Side-chain substitutions in a nanobody directed at a RelE family toxin

The target was a type II toxin-antitoxin system RelE family toxin from Enterobacteriaceae, and the binder was a 122-residue nanobody. All structures and all binding outcomes described here were produced by a model, and none was measured.

Target sequence: MTYTVKFRDDALKEWLRLDKTIQQQFAKKLKKCSENPHIASAKLRGLKDCYKIKLRASGFRLVYQVIDDGNDSNLLIVFYVQIMPD
Starting nanobody sequence: QVQLQESGGGLVQAGGSLRLSCAASGTSIDDLDPGWYRQAPGKERELVASILERVILLYADSVKGRFTISRDNAKNTVYLQMNSLKPEDTAVYYCAVDPRGGPPNPSDVDYWGQGTQVTVSS

Folding the sequences together gives this model.
Amino acid sequence: MTYTVKFRDDALKEWLRLDKTIQQQFAKKLKKCSENPHIASAKLRGLKDCYKIKLRASGFRLVYQVIDDGNDSNLLIVFYVQIMPD
Amino acid sequence: QVQLQESGGGLVQAGGSLRLSCAASGTSIDDLDPGWYRQAPGKERELVASILERVILLYADSVKGRFTISRDNAKNTVYLQMNSLKPEDTAVYYCAVDPRGGPPNPSDVDYWGQGTQVTVSS
């Protein structure tokens, strides 16, 4: 089952400030996550069905939420894209 | 070489709707990341909507809920359905595609078509 990926308001602005190479890396990872988005090792504590994608070489992090809302609404919502603290 | 032809612009009253089309040739649209951009007089060209990796939908905040990007692989065509149009949507609308993943920021696009004018009157 493939999920549709959408961006929360401020996340698109963050995305557009990224270098094209970083955008391409995240797009490919988001495509992979859209095919199987519940990745236990990437799950964030304290947030319902939120997961992270990291680009370790560049230090960027992306967080998405999985919405399993029946047949018509399987979504990943990108919450933010930013430089990882630490 | 990919060729793009925009169409569907025009004059419409506020609250109205238009559907823009971008017919592609030279390759399958299924292999591309299409996007719609717009430029109003005196402003920079901005991203309106795009599809990345077939499943990622990007919309500018100003058009969310009113505009829908879609595609028809059988017709090799990308669409922008524009509903609840406002005078601030008045611009030349351009389509672009990027086979390397993700429509770039407008400053990174190498080739633009002629565009199609959308004019929304009050």
């Amino acid at each position: 089952m493939t999920y549709t990926v959408k961006f929360r308001d401020d996340a698109l602005k963050e995305w557009l400030r990224l270098d094209k190479t970083i955008q391409q890396q995240f797009a490919k990872k988001l495509k992979k996550c859209s095919e199987n988005p519940h990745i236990a090792s990437a799950k964030l504590r304290g947030l319902k069905d939120c997961y992270k994608i990291k680009l370790r070489a560049s230090g960027f992090r992306l967080v998405y939420q999985v919405i399993d809302d029946g047949n018509d609404s399987n979504l990943l919502i990108v919450f933010y894209v930013q430089i990882m603290p630490d | 070489q990919v060729q793009l032809q925009e169409s569907g612009g025009g004059l419409v009253q506020a609250g109205g709707s238009l559907r823009l089309s971008c017919a592609a040739s030279g390759t399958s649209i299924d292999d591309l990341d299409p996007g719609w951009y717009r430029q109003a007089p005196g402003k920079e060209r901005e991203l309106v909507a795009s599809i990345l990796e077939r499943v990622i939908l990007l919309y500018a905040d100003s058009v969310k809920g009113r505009f829908t990007i879609s595609r028809d692989n059988a017709k090799n065509t990308v669409y922008l359905q524009m509903n609840s149009l406002k005078p601030e949507d008045t611009a030349v609308y351009y389509c672009a595609v990027d086979p390397r993943g993700g429509p770039p920021n407008p400053s990174d696009v190498d080739y633009w078509g002629q565009g199609t004018q959308v004019t929304v009157s009050s």

Residues were numbered sequentially along each chain. The site on the toxin combined a strand (Thr4, Val5, Lys6, Phe7) with helical residues, among them Asp9, Leu12, Trp15, Leu16, Lys20, Gln23, Gln24, Ala27, Lys28, Leu30 and Lys31. It therefore offered a strand edge, a greasy patch and several positive charges.

In the starting model, the binder's CDR2 lay along the strand, where Val55 and Leu57 made backbone hydrogen bonds with the toxin's Val5. Around them, Leu52 sat against Trp15, Ile56 against Val5, Phe7, Ala27 and Leu30, and Leu58 against Phe7 and Leu12. Binder Glu53 lay over Ala27 and Lys31, and framework Lys64 formed a salt bridge with Asp9. In CDR3, Asp98 formed a salt bridge with Lys20, Asn105 hydrogen-bonded to the backbone of Leu16, and Arg100 sat near the like-charged Lys20. Each candidate below was compared with the current lead, and replaced it only if the model ranked it higher.

The first candidate carried proline 34 to valine, in CDR1. It was predicted to bind more tightly than the starting design and became the current lead. Neither side chain had a steady contact with the toxin, so the contacts do not explain the gain.

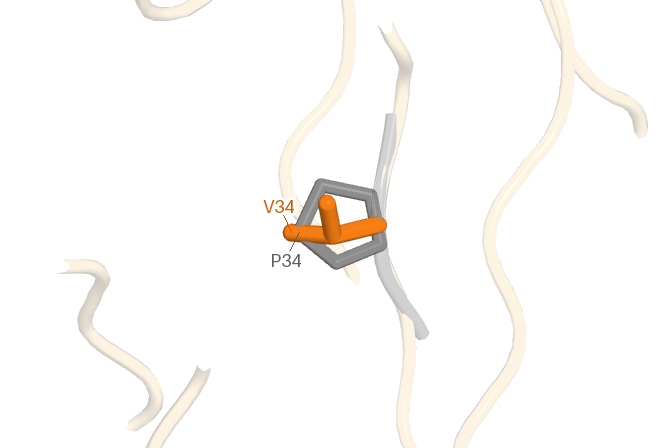
Proline 34 to valine in the binder, with the old side chain in gray and the new one in orange; no target residue, which would be blue, lies close enough to be drawn. Here and below, any dashes link polar atoms that lie close in one sampled model; the description keeps to bonds found in a majority of the models.

The second candidate changed glycine 102 to proline, in CDR3. By the model, it was much less likely to bind, and the lead was retained. Residue 102 had no steady contact before or after, but nearby Asn105 lost its hydrogen bond to the backbone of Leu16. New salt bridges from binder Glu53 to Lys28 and from Asp61 to Lys13 did not compensate. Proline is stiffer than glycine, which may have disturbed the loop.

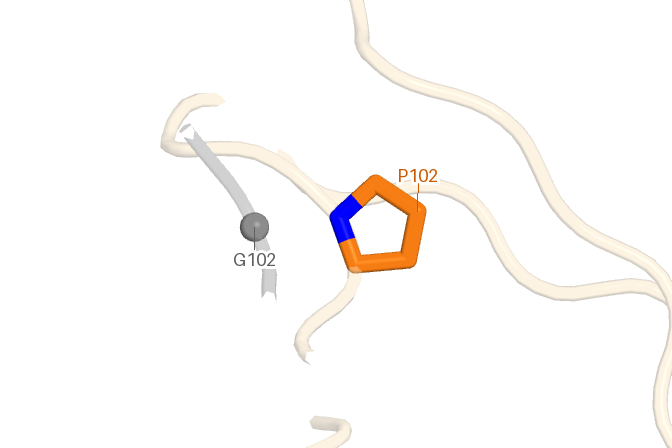
Glycine 102 to proline in the binder, with no target residue close enough to be drawn.

The third candidate paired leucine 57 to histidine, in CDR2, with glycine 101 to alanine, in CDR3. The pair was computed to be strongly unfavorable and was not kept. Leu57 had rested on Thr4 and Lys6 while its backbone bonded to Val5; Gly101 had only brushed Gln24 and Ala27. The model could not place either new residue reliably. Histidine is more polar than leucine and may have suited the strand less well, but the two effects were not separated.

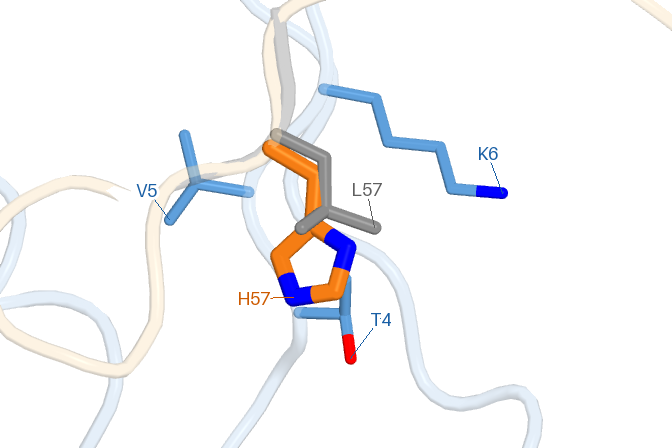
Leucine 57 to histidine in the binder, beside target residues Thr4, Val5 and Lys6.

The next candidate carried asparagine 105 to tyrosine, in CDR3. It was expected to reduce affinity greatly, and the lead stood. Asn105 had both hydrogen-bonded to the backbone of Leu16 and lain against that residue, whereas Tyr105 made only slight contact with it. Binder Leu52 also came away from Trp15, though Pro103 gained contact with Gln23. Loss of the asparagine's hydrogen bond is a likely contributor.

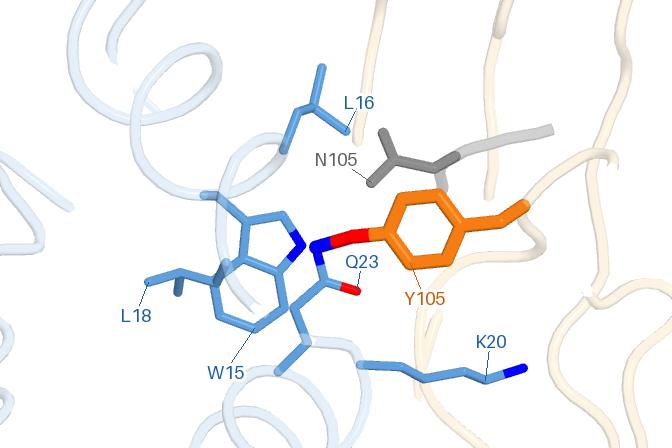
Asparagine 105 to tyrosine in the binder, beside target residues Trp15, Leu16, Leu18, Lys20 and Gln23.

Aspartate 98 to glutamate, also in CDR3, followed. This substitution was predicted to destabilize the complex severely and was dropped. Asp98 had formed a salt bridge with Lys20; Glu98 had no reliably modelled position. The charge was unchanged, so the longer side chain may have been the difficulty.

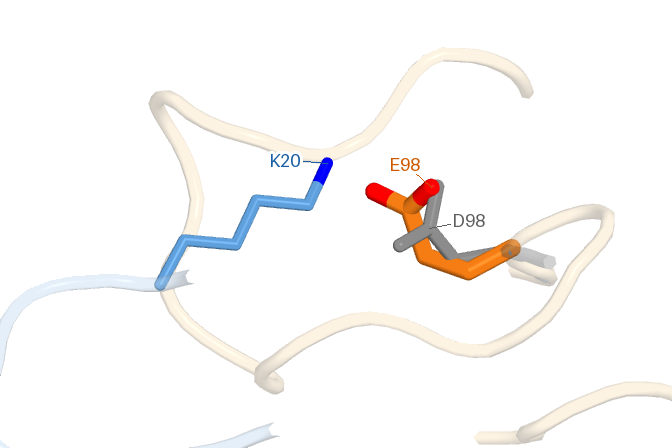
Aspartate 98 to glutamate in the binder, beside target residue Lys20.

The sixth candidate replaced glutamate 53 with tyrosine, in CDR2. It was predicted to bind far more weakly, leaving the lead in place. Glu53 had lain over Ala27, Lys28 and Lys31, while Tyr53 could not be positioned with confidence. Tyrosine lacks the negative charge that suited the two lysines, a plausible reason for the loss.

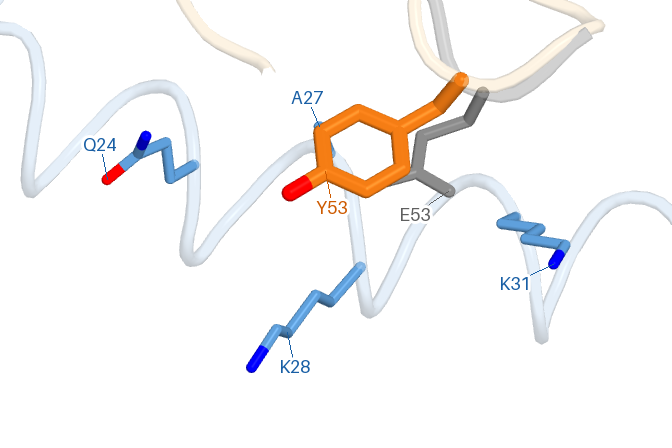
Glutamate 53 to tyrosine in the binder, beside target residues Gln24, Ala27, Lys28 and Lys31.

Glycine 101 to lysine, in CDR3, was modelled next. It was computed to be highly unfavorable, and the lead did not change. The glycine had touched Gln24 and Ala27 only lightly; the lysine kept just a slight contact with Gln24, and Asn105 again lost its bond to the backbone of Leu16. A bulky side chain may have been poorly accommodated where glycine had none.

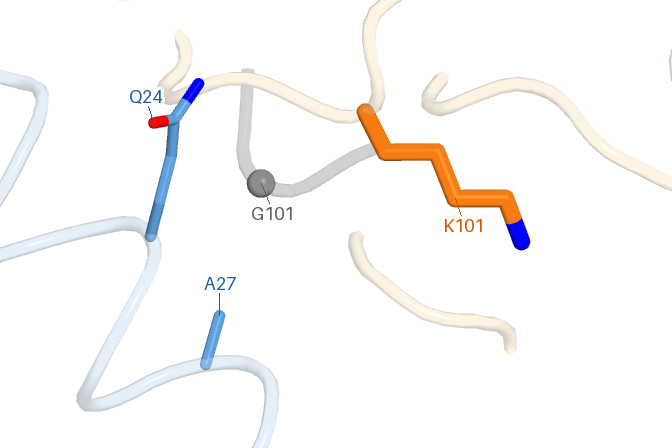
Glycine 101 to lysine in the binder, beside target residues Gln24 and Ala27.

The eighth candidate joined tyrosine 59 to phenylalanine, in CDR2, with glycine 101 to isoleucine, in CDR3. By the model, the pair was much less likely to bind, and neither substitution was adopted. Residue 59 stayed at the margin of Leu12 in both forms, while Ile101 gained contact with Ala27 and Lys28. These contacts do not account for the loss, which cannot be assigned to either substitution.

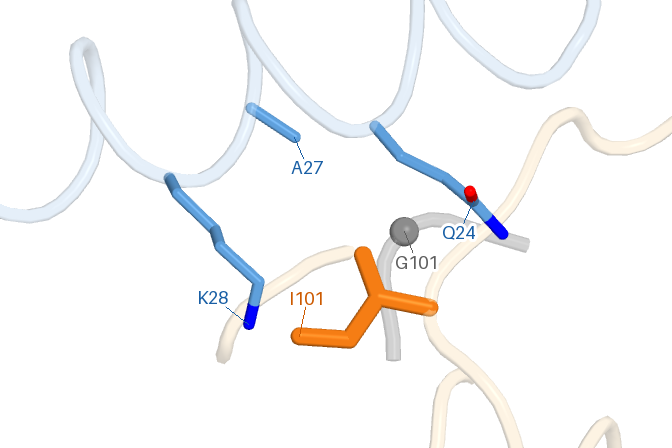
Glycine 101 to isoleucine in the binder, beside target residues Gln24, Ala27 and Lys28.

Aspartate 110 to glutamate, near the end of CDR3, was then examined. It was predicted to leave binding essentially unchanged, and the lead was kept. Asp110 had only grazed Lys20, and Glu110 had no steady contact. With so little contact at stake, a neutral result was unsurprising.

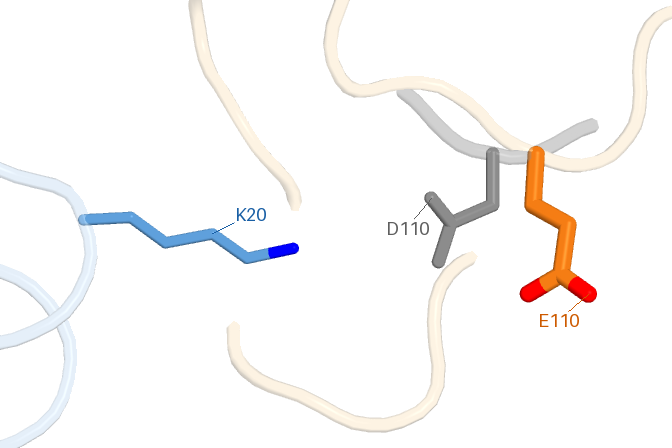
Aspartate 110 to glutamate in the binder, beside target residue Lys20.

Position 105 was revisited with asparagine 105 to threonine. The substitution was expected to reduce affinity greatly and was not carried forward. The hydrogen bond to the backbone of Leu16 and the contact with that residue both disappeared, leaving a faint approach to Lys20. Glu53 gained a salt bridge with Lys28, without rescuing the candidate. As with tyrosine, the missing hydrogen bond is a likely contributor.

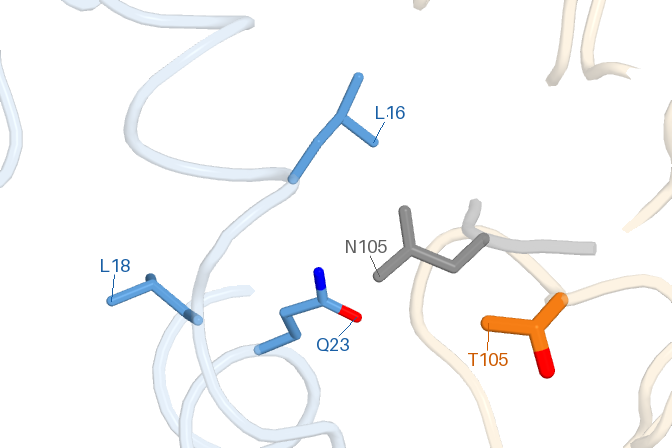
Asparagine 105 to threonine in the binder, beside target residues Leu16, Leu18 and Gln23.

The next substitution was valine 55 to isoleucine, in CDR2. It was predicted to bind more weakly, and the lead remained. Ile55 kept the backbone hydrogen bond with Val5 and the contact with Lys31, and even added side-chain contact with Val5. The contacts therefore do not explain the loss, although the larger side chain may have been crowded.

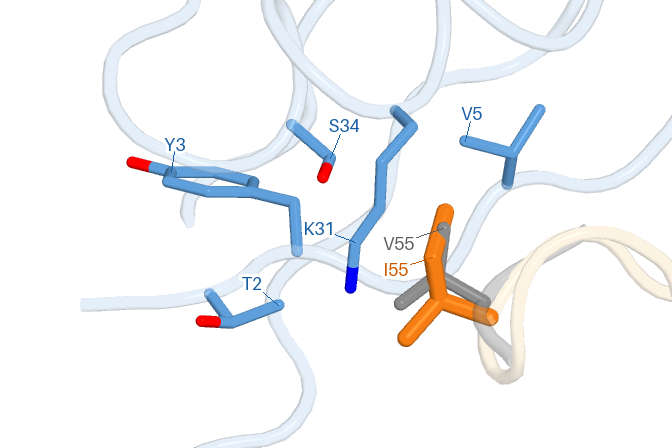
Valine 55 to isoleucine in the binder, beside target residues Thr2, Tyr3, Val5, Lys31 and Ser34.

A paired candidate combined aspartate 98 to valine with proline 104 to threonine, both in CDR3. It was predicted to stabilize the complex, and both substitutions entered the current lead. Val98 gave up the salt bridge with Lys20 and had no steady contact. Pro104 had lain against Leu16 and Gln23; Thr104 instead made a backbone hydrogen bond to Gln23, while Arg100 lost its own to Gln24. The salt bridge was apparently dispensable in this pairing, but the gain cannot be credited to either substitution alone.

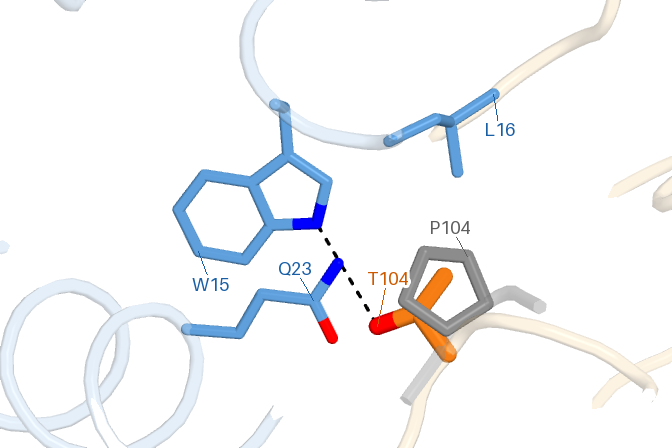
Proline 104 to threonine in the binder, beside target residues Trp15, Leu16 and Gln23.

On this new lead, arginine 100 to asparagine was combined with glycine 102 to proline. The pair was computed to be strongly unfavorable and was rejected. Arg100 had lacked a steady contact and Gly102 had barely reached Gln24; neither replacement was confidently placed. The contacts offer no explanation, and this candidate alone could not show which substitution did the harm.

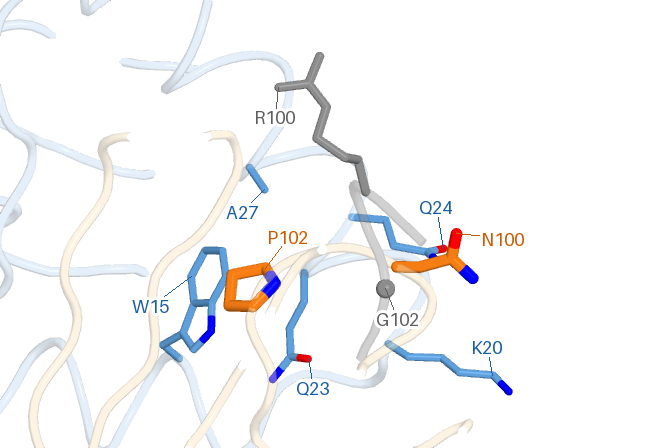
Arginine 100 to asparagine and glycine 102 to proline in the binder, laid onto the earlier design's pose beside target residues Trp15, Lys20, Gln23, Gln24 and Ala27.

Glycine 102 to proline was next joined with asparagine 105 to tyrosine. The combination was predicted to bind far more weakly, so the lead was unchanged. Neither new residue had a dependable position, and the bond from Asn105 to the backbone of Leu16 was no longer seen. Its loss may have contributed, but the shares of the two substitutions remain unknown.

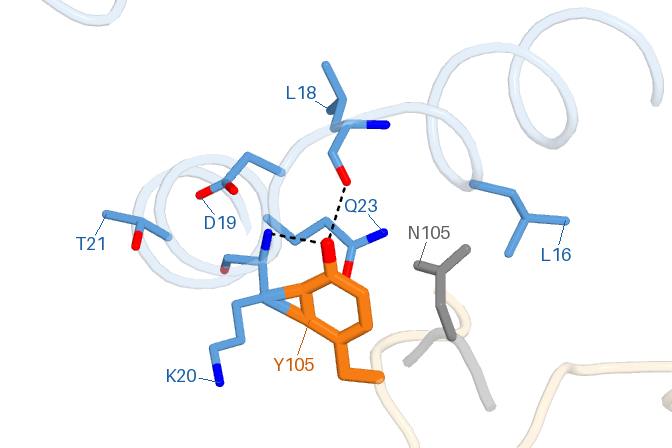
Asparagine 105 to tyrosine in the binder, beside target residues Leu16, Leu18, Asp19, Lys20, Thr21 and Gln23.

Arginine 100 to asparagine was then modelled alone. It was expected to enhance affinity and was added to the lead. Asn100 touched Gln24 only lightly, but Pro103 now lay against Gln24 and Thr104 against Leu16. Removing a positive charge from the neighborhood of Lys20 may have helped. Since this substitution was favorable alone, proline 102 was the probable liability in the earlier pair.

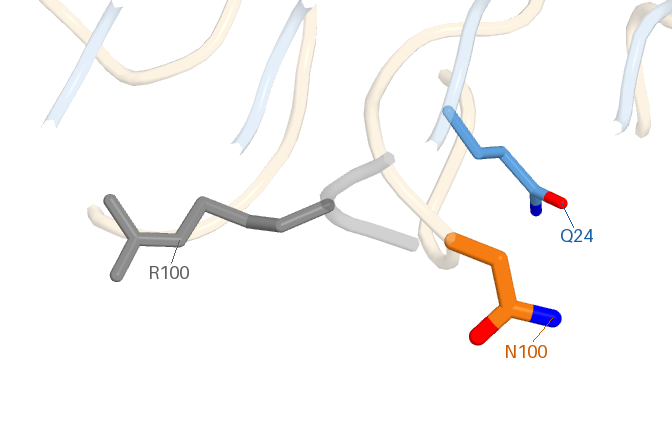
Arginine 100 to asparagine in the binder, beside target residue Gln24.

Aspartate 108 to glutamate, in CDR3, was applied to that lead. By the model, it was much less likely to bind, and it was discarded. Glu108 stayed against Lys20 and gained a salt bridge with it. Elsewhere, however, Leu52 left Trp15, Thr104 left Leu16, and Arg54 came near the like-charged Lys31, while Leu58 gained contact with Trp15. The longer side chain may have disturbed its surroundings at a cost the new salt bridge did not cover.

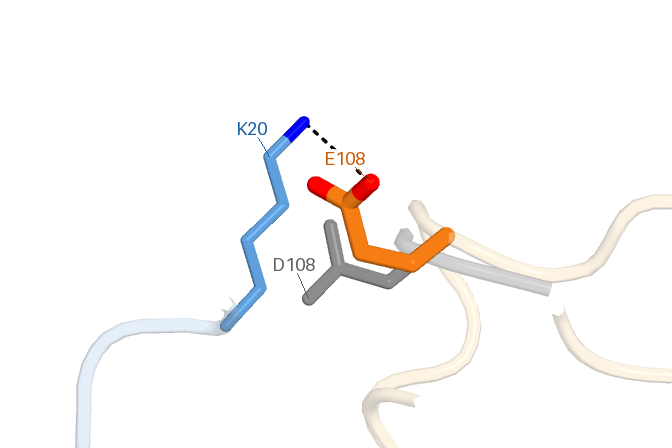
Aspartate 108 to glutamate in the binder, beside target residue Lys20.

The best design overall therefore carried valine 34, valine 98, asparagine 100 and threonine 104, and was predicted to bind far more tightly than the starting nanobody.

Final nanobody sequence: QVQLQESGGGLVQAGGSLRLSCAASGTSIDDLDVGWYRQAPGKERELVASILERVILLYADSVKGRFTISRDNAKNTVYLQMNSLKPEDTAVYYCAVVPNGGPTNPSDVDYWGQGTQVTVSS

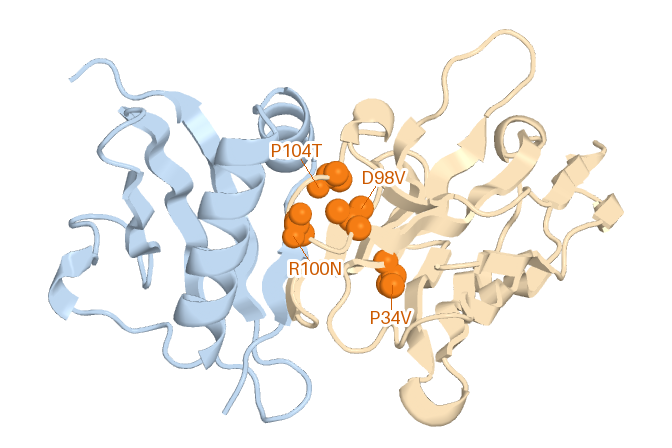
The whole final complex, with the target in pale blue, the binder in pale orange and the side chains that differ from the start as orange spheres.

Taken together, the predictions favored a binder that laid a nonpolar CDR2 along the toxin's strand. Val55 and Leu57 paired with Val5 through their backbones, while Leu52, Ile56 and Leu58 covered Trp15, Phe7, Leu12, Ala27 and Leu30. Valine was preferred to isoleucine at 55; histidine at 57 failed only as part of a pair, so that lesson is less certain. Position 53 favored a negative charge facing Lys28 and Lys31, and tyrosine did poorly there. Lys64 kept its salt bridge with Asp9 but was never varied.

In CDR3, Asn105 was the clearest requirement: it hydrogen-bonded to the backbone of Leu16 and, in the final model, also to Gln23, and neither tyrosine nor threonine replaced it. Glycine was favored at 101 and 102. Lysine at 101 and proline at 102 each failed alone, whereas alanine and isoleucine at 101 were seen only in pairs. Asparagine was preferred to arginine at 100, and aspartate to glutamate at 108. Glutamate failed at 98, while valine there succeeded together with threonine 104, whose separate value is unknown. Position 110 tolerated either acid, and the benefit of valine 34 remained unexplained. The predictions thus advised against bulk at the glycines, polarity along the strand, and trusting a new salt bridge to Lys20 to outweigh contacts lost elsewhere.